# Fitting a minibinder to a NUDIX hydrolase

How can a small protein satisfy a surface that mixes oily side chains with charged ones? Hydrocarbon gains from being buried, whereas a charge pays for leaving water unless it finds a partner. This site on a Streptomyces NUDIX hydrolase presents both to a 93-residue minibinder. Every structure and change in binding described here comes from computation, and none has been measured.

Target: MTEQTARIINQAADSIEANVRCQTHTEANGKANAVDHLRQLAAEAQSATGNPSVVTDRVLSEVLAERIRQDDRFGEQNHPDGTGGVQSRQLRDEAQKTCQAAAERGIVTWLHIADEEHCEALAESDPVRLRAELVQGAAVYVAWIEAIDRRTA

Starting binder: SEEERRELRRELAEKLREYLPRARKSQKKPVEELIRYLENGGDDPDKIISFMNRVFYRSSEAQRILRVLREAGPSVEVIFAVGKVLAEIAEEI

Predicted complex (target, then binder):
Amino acid sequence: MTEQTARIINQAADSIEANVRCQTHTEANGKANAVDHLRQLAAEAQSATGNPSVVTDRVLSEVLAERIRQDDRFGEQNHPDGTGGVQSRQLRDEAQKTCQAAAERGIVTWLHIADEEHCEALAESDPVRLRAELVQGAAVYVAWIEAIDRRTA
Amino acid sequence: SEEERRELRRELAEKLREYLPRARKSQKKPVEELIRYLENGGDDPDKIISFMNRVFYRSSEAQRILRVLREAGPSVEVIFAVGKVLAEIAEEI
């Protein structure tokens, strides 16, 4: 992952060098400045360490432990989905707009991502599609926990 | 140059059109909007960065790259060149 992150950032820098021609001193300086910043970013990404597979497994084990506690407390739960209605579709549309607005400004947060994924599930009435959205939403929460763990370690 | 700008814009739009059928549901509209903007001759670096942020909002790599570009303020040709790479590897990010 960290090696791939550095490779991706370096590919962007390589594309600038290969494809952008400059006619003025100002253009050449601007090009060089962009490349230099990307190369520094790639170097920072390469110094990061970790084994993503092991980290995710640890978080999933904690989620499993919580699922066991829930079953112990509540037993097997069976509820109707309650999804797919007009209000749920409106919530999905609002979450999408909020997330897109944050993205446009470059300030997307975990809250935006998680809310959008959750609200996609709210808008689904087909159980196959609903299940897929729920898996995607669960994965967002797992990734979010991992991100918290990385910055508080 | 203007010829270089037109070529790079066309190449970015082409790569985005190649990606569009495989784009995630949340990406399709911003990808379509960016393609339309480019095909109509759009070349505002800030608008292109904003569209790219909307397309790749889930990618930490893309967000970091685009933030660097917004701060550096380079020519639109630089933005097109980076956008082309992001579109080429869009399924990886």
């Amino acid at each position: 992952m960290t090696e791939q992150t550095a490779r991706i950032i370096n590919q962007a820098a390589d594309s600038i060098e290969a494809n952008v021609r400059c006619q003025t001193h100002t253009e050449a300086n601007g090009k060089a400045n962009a490349v230099d910043h990307l190369r520094q970013l790639a170097a920072e990404a390469q110094s990061a360490t970790g084994n993503p597979s092991v980290v995710t497994d640890r978080v999933l084990s904690e989620v499993l432990a919580e699922r066991i506690r829930q079953d112990d407390r509540f037993g097997e739960q069976n509820h109707p989905d309650g999804t797919g209605g007009v209000q749920s579709r409106q919530l999905r549309d609002e979450a999408q707009k909020t997330c897109q607005a944050a993205a446009e400004r470059g300030i997307v947060t975990w809250l935006h991502i998680a809310d959008e994924e959750h609200c996609e599930a709210l808008a689904e009435s087909d159980p196959v599609r609903l299940r897929a959205e729920l898996v995607q939403g669960a994965a967002v929460y797992v990734a979010w926990i991992e991100a918290i763990d990385r910055r508080t370690a | 140059s203007e010829e270089e700008r037109r070529e790079l814009r066309r190449e970015l739009a082409e790569k985005l059109r190649e990606y569009l059928p495989r784009a995630r549901k949340s990406q399709k509209k911003p990808v379509e909007e960016l393609i339309r903007y480019l095909e109509n001759g759009g070349d505002d670096p800030d608008k292109i960065i904003s569209f790219m942020n909307r397309v790749f909002y889930r990618s930490s790599e893309a967000q970091r790259i685009l933030r660097v570009l917004r701060e550096a303020g380079p020519s639109v040709e630089v933005i097109f060149a980076v956008g082309k790479v992001l579109a080429e590897i869009a399924e990886e990010i």

Each variant is made from, and compared with, the incumbent, meaning the best design so far. Residues belong to the binder unless marked as the target's.

## The margins of the interface

What happens with K28E, F51L and M52L, at positions that have no steady contact with the target?

Prediction: The modelled interface improves, and this variant becomes the incumbent. The new side chains also stay off the target, although R67 gains a hydrogen bond to the backbone of target G106. The contacts do not reveal which replacement helps.

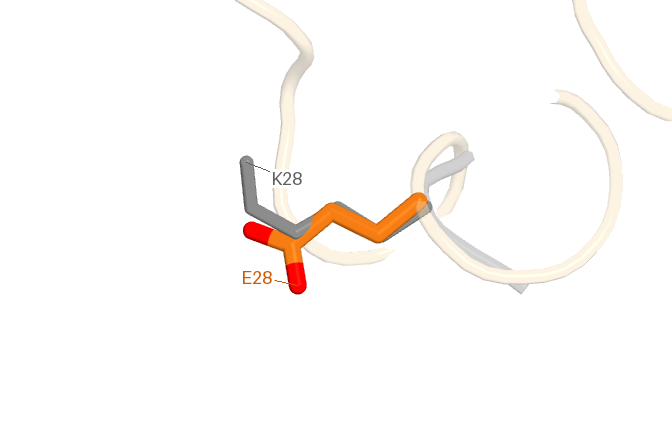
K28E, with the old side chain gray and the new orange; target residues, blue in close-ups, are too distant to appear here. In every panel, a dashed line is a polar contact in that particular model; a bond that most other predictions lack is treated as absent in the text.

L8 and K84 graze target N19, while R70 hydrogen-bonds to the backbone of target E104. What follows from L8T, R70Y and K84N?

Prediction: The variant is a poorer predicted binder. All three positions lose contact, and R54 loses a salt bridge to target E104. Tyrosine may be unable to reproduce arginine's reach to the backbone.

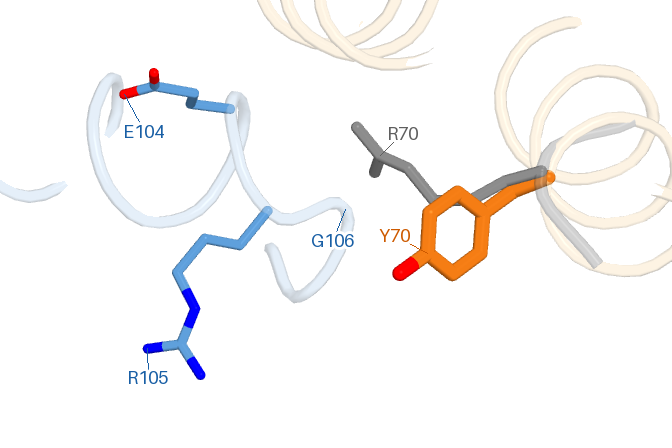
R70Y beside target E104, R105 and G106.

## Helices 3 to 5 and the loop at Y57

N53 lightly touches target A103, E104 and G106; R64 rests on target L41; and I65 sits among target I8, I9, A12 and L38. How do N53Y, R64L and I65K fare?

Prediction: They are predicted to destabilize the complex greatly, and the binder can no longer be placed reliably. Burying lysine's charge among hydrocarbons is a plausible cause, though that replacement is not tested alone.

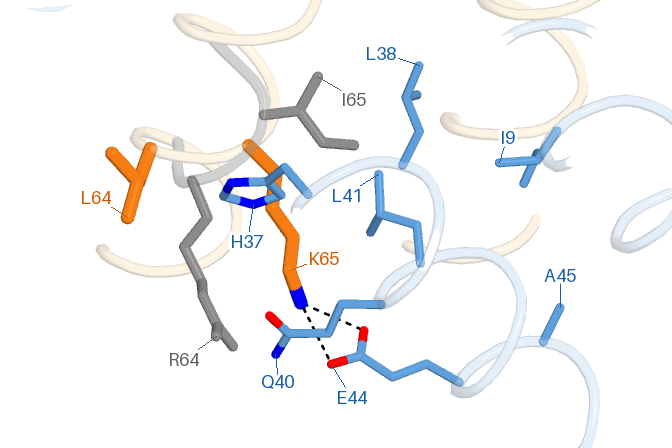
I65K and R64L, with target residues including I9, H37, L38 and L41.

Y57 lies against target C99, A103 and V108 and hydrogen-bonds to target E116. R67 bonds to the backbone of target G106, and E92 grazes target Q4. What about Y57F, R67L and E92R?

Prediction: Affinity is expected to fall sharply. F57 fits against target C99, V108 and I113 but has no hydroxyl for target E116, while L67 and R92 make no steady contact. The lost hydrogen bonds may share the blame with R54's lost salt bridge.

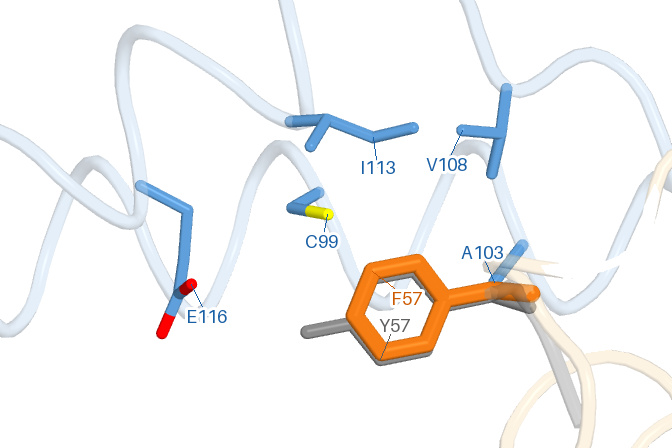
Y57F among target C99, A103, V108, I113 and E116.

R54 lies across target Q100, A103 and E104, with a hydrogen bond to the glutamine and a salt bridge to the glutamate. What if R54L joins N53D and E92I, at two lightly touching positions?

Prediction: The set is predicted to be strongly deleterious, and no reliable binding arrangement emerges. Leucine cannot supply arginine's polar bonds, and D53 may repel target E104.

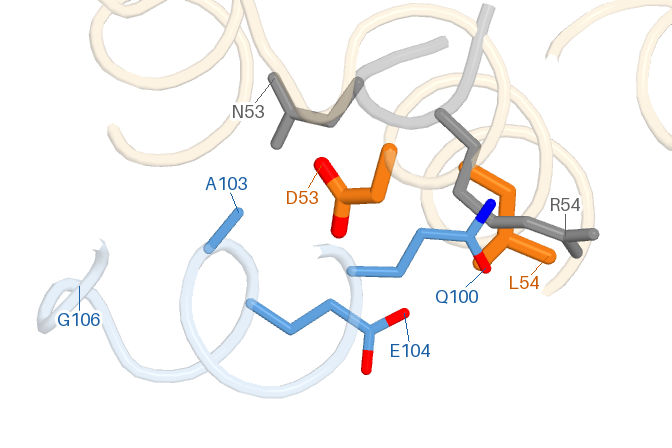
R54L and N53D, with target Q100, A103, E104 and G106.

E61 touches target T5 and I8, hydrogen-bonding to the former; R64 rests on target L41; and A81 meets target S15, with a backbone hydrogen bond. What do E61K, R64K and A81I do?

Prediction: This is a far better predicted binder and the new incumbent. The binder shifts: K61 takes over target L41, K64 grazes target E44, and I81 settles against target A12 and I16. I65, V68 and L69 gain contacts with target H37, N33 and A34, respectively, while E4 leaves target R21 and I65 leaves target I8. Isoleucine plausibly covers the nonpolar patch better than alanine, but the credit belongs to the set.

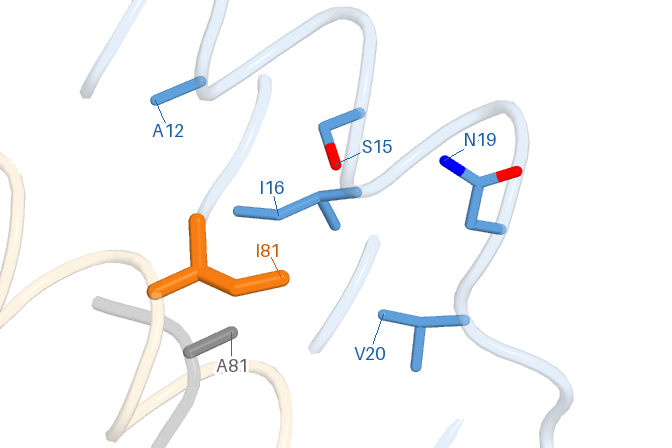
A81I facing target A12, S15, I16, N19 and V20.

R58 contacts target I113 and forms a salt bridge with target E117. I65 now rests on target H37, and I81 on target A12 and I16. What comes of R58P, I65E and I81Y?

Prediction: The modelled interface deteriorates severely. P58 loses the salt bridge, E65 stays on target H37, and Y81 trades target A12 for target S15, V20 and a hydrogen bond to target N19. The ring may fit poorly, and proline may distort the loop.

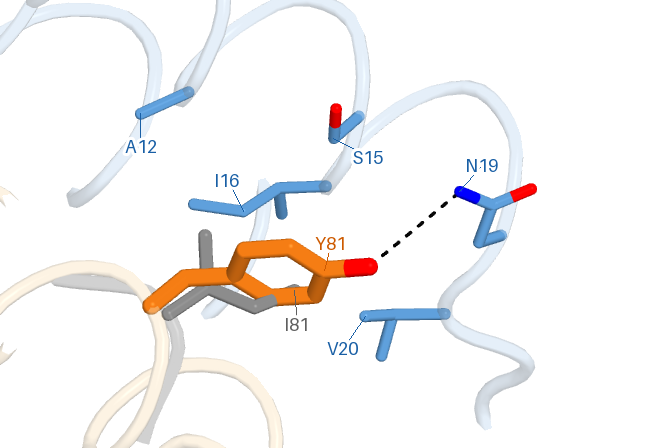
I81Y alongside target A12, S15, I16, N19 and V20.

K61 leans on target L41, N53 skims the surface around target A103, and G73 brushes target T26, E27 and G30. How do N53S, K61Q and G73S compare?

Prediction: They are expected to reduce affinity. S53 hydrogen-bonds to the backbone of target A103, Q61 keeps target L41, and S73 remains marginal. These contacts do not explain the decline, though removing a positive charge near target E44 might contribute.

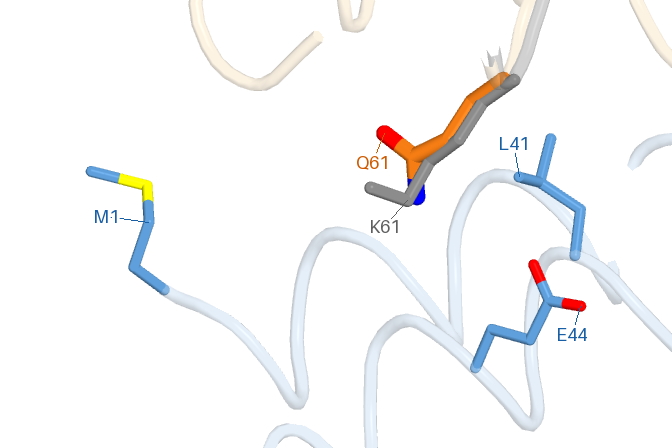
K61Q near target M1, L41 and E44.

## Helix 5 and the patch around target E104

V78 nestles against target I16, V20 and K31, R67 now only brushes target G106, and E92 touches target T5. What is the effect of R67N, V78W and E92Q?

Prediction: The replacements are predicted to destabilize the complex. N67 and Q92 gain hydrogen bonds to the target's G106 backbone and T5, respectively. W78 reaches target C22 and G30 but leaves target I16, and R54 loses target Q100. Tryptophan's bulk may unseat the binder.

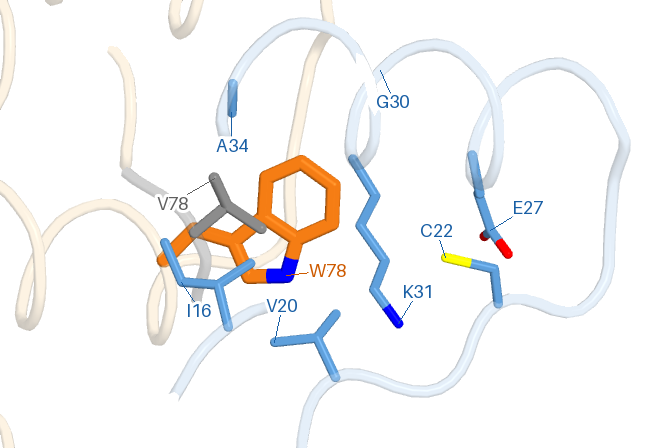
V78W amid target residues including I16, V20, C22, G30 and K31.

R54 bonds to target Q100, K61 touches target L41, and I81 covers target A12 and I16. Where do R54K, K61E and I81Y lead?

Prediction: The result is a much poorer predicted binder. K54 keeps its neighbors without the hydrogen bond, E61 stays on target L41, and Y81 again abandons target A12. Lysine seems an incomplete substitute for arginine, and in the shifted arrangement E61 may repel target E44.

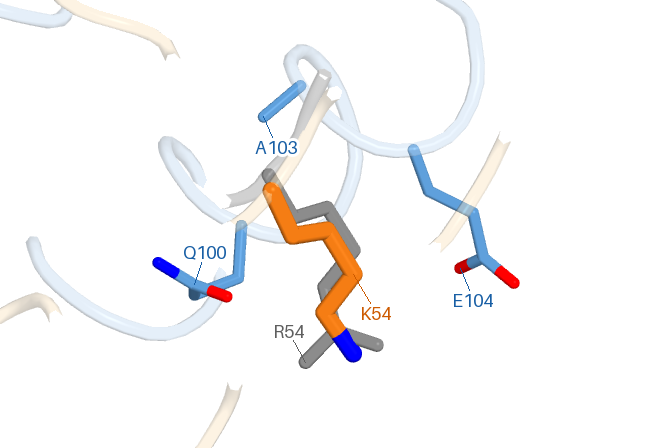
R54K against target Q100, A103 and E104.

R70 bonds to the backbone of target E104, V85 fits against target I8, I9 and A12, and E88 touches target I8. What should we expect from R70E, V85I and E88D?

Prediction: A large loss of affinity is expected. E70 and D88 disengage, and I85 loses target I9. Glutamate cannot donate a hydrogen bond to a backbone carbonyl, and aspartate is probably too short to reach target I8.

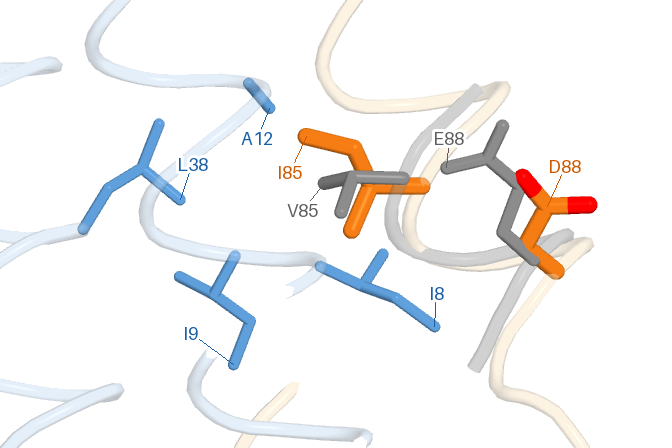
V85I and E88D, with target I8, I9, A12 and L38.

Suppose those contacts of R70 and E88 are altered by R70Q and E88I instead, along with I93V at the noncontacting terminus. What then?

Prediction: The modelled interface deteriorates greatly. I88 keeps target I8, but V85 loses it, and neither Q70 nor V93 engages. Every replacement of R70 has removed its backbone bond, suggesting that arginine's length and donor groups both matter.

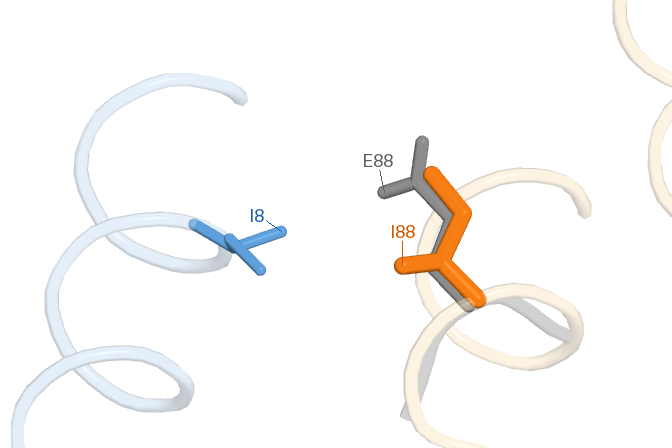
E88I next to target I8.

E77 rests on target V20, R54 spans target Q100, A103 and E104, and I81 covers target A12 and I16. How does the complex respond to R54Y, E77R and I81K?

Prediction: The combination is predicted to be deleterious. Y54 still bonds to target Q100 but loses target A103. R77 bonds to the backbone of target R21, and K81 to target S15 while leaving target A12. New hydrogen bonds apparently fail to repay the lost nonpolar contact.

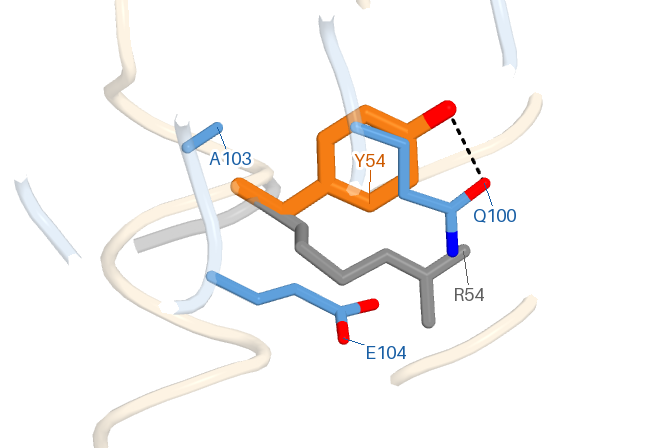
R54Y beside target Q100, A103 and E104.

With R54 on that same patch, K61 on target L41 and G73 skimming target T26, E27 and G30, what do R54N, K61Y and G73N bring?

Prediction: They are expected to reduce affinity greatly. Y61 adds target M1, but N54 retains only target Q100 and N73 loses contact. Asparagine is probably too short to span arginine's patch.

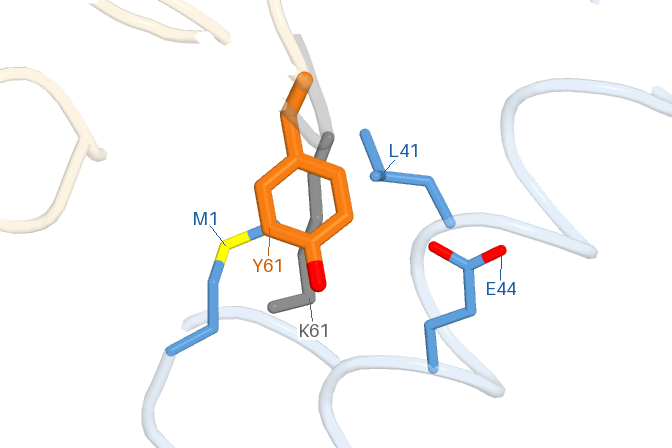
K61Y near target M1, L41 and E44.

## The loops and their neighboring helices

Y57 contacts target C99, V108 and E116, A72 touches target N33, and V85 meets target I8, I9 and A12. What happens with Y57Q, A72M and V85M?

Prediction: The complex is predicted to be strongly destabilized. Both methionines preserve their positions' contacts, with M85 adding target L38. Q57 hydrogen-bonds to target Q100 and E116 but gives up the ring's packing. Together with the Y57F variant, this suggests that the site favors both ring and hydroxyl.

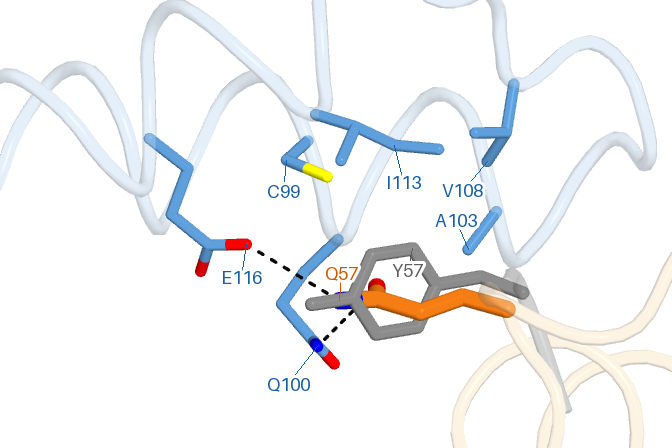
Y57Q among target C99, Q100, A103, V108, I113 and E116.

S26 grazes target E116 and E120, S75 touches target E27, and E77 rests on target V20. How do S26K, S75R and E77S perform?

Prediction: They give a poorer predicted binder, even though K26 forms salt bridges with target E117 and E120, and R75 with target E27. S77 scarcely reaches target V20, and V78 loses target K31. The new ion pairs may gain too little over contact with water to offset the lost packing.

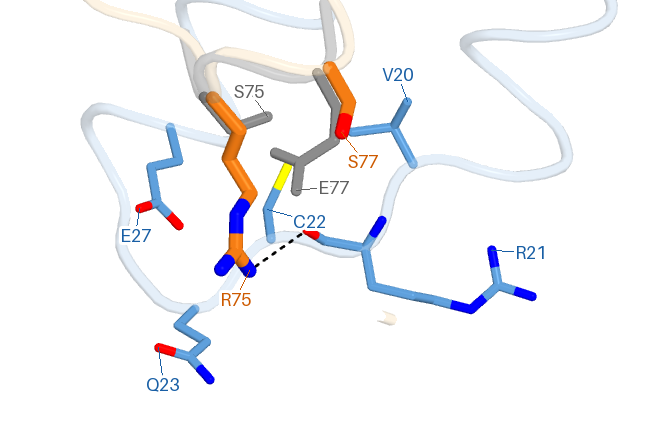
S75R and E77S, with target V20, R21, C22, Q23 and E27.

N53 lightly touches the surface around target A103, K64 grazes target E44, and V85 sits on target I8, I9 and A12. What about N53S, K64E and V85I?

Prediction: The modelled interface deteriorates. S53 bonds to the backbone of target A103, E64 disengages while K61 pairs with target E44, and I85 keeps valine's partners. The cause is unclear, though Y57, V78 and E88 all lose some nonpolar contact.

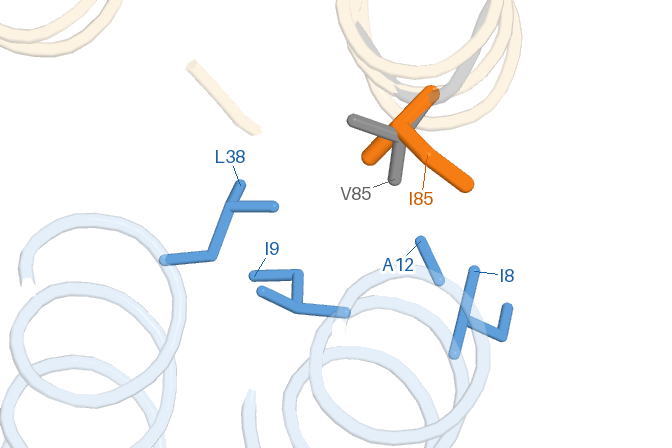
V85I facing target I8, I9, A12 and L38.

R24 forms a salt bridge with target E117 and a hydrogen bond with target Q136. V68 lies on target N33 and H37, and P74 on target G30. What follows from R24P, V68E and P74G?

Prediction: Affinity is expected to drop. P24 makes no steady contact, E68 keeps only target H37, and G74 merely skims the surface. Lost polar bonds and looser packing may both contribute.

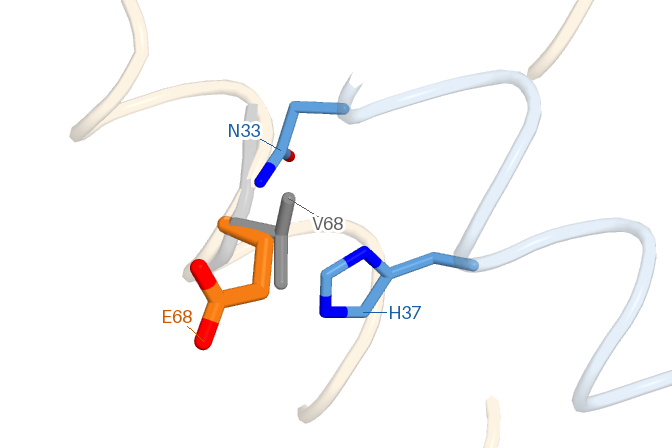
V68E beside target N33 and H37.

## The interface as a whole

The best design is the sixth variant, a far better predicted binder than the start. It carries K28E, F51L, M52L, E61K, R64K and A81I.

Final binder: SEEERRELRRELAEKLREYLPRARKSQEKPVEELIRYLENGGDDPDKIISLLNRVFYRSSKAQKILRVLREAGPSVEVIFIVGKVLAEIAEEI

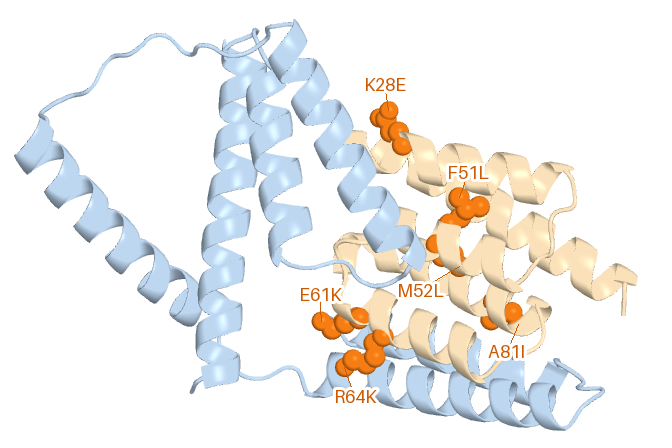
The final complex, with the target pale blue, the binder pale orange and side chains that differ from the start as orange spheres.

What does this target want? Because replacements come in groups, preferences at single positions remain inferences. Along helix 5, the predictions favor aliphatic side chains, with V78, I81, V85 and I89 covering the stripe of target I8, I9, A12, I16 and V20. On helix 4, they favor nonpolar I65, V68 and L69 against target N33, A34 and H37, with lysine at 61 beside target L41.

On the polar side, they favor arginines: R54 for target Q100, R70 for the backbone of target E104, and R24 and R58 for target E117. Tyrosine at 57 supplies both packing and a hydrogen bond to target E116.

The predictions argue against large rings at 78 or 81, charges at 65, 68 or 81, and giving up those arginines or Y57. They also discourage adding hydrogen bonds or salt bridges at the expense of existing packing.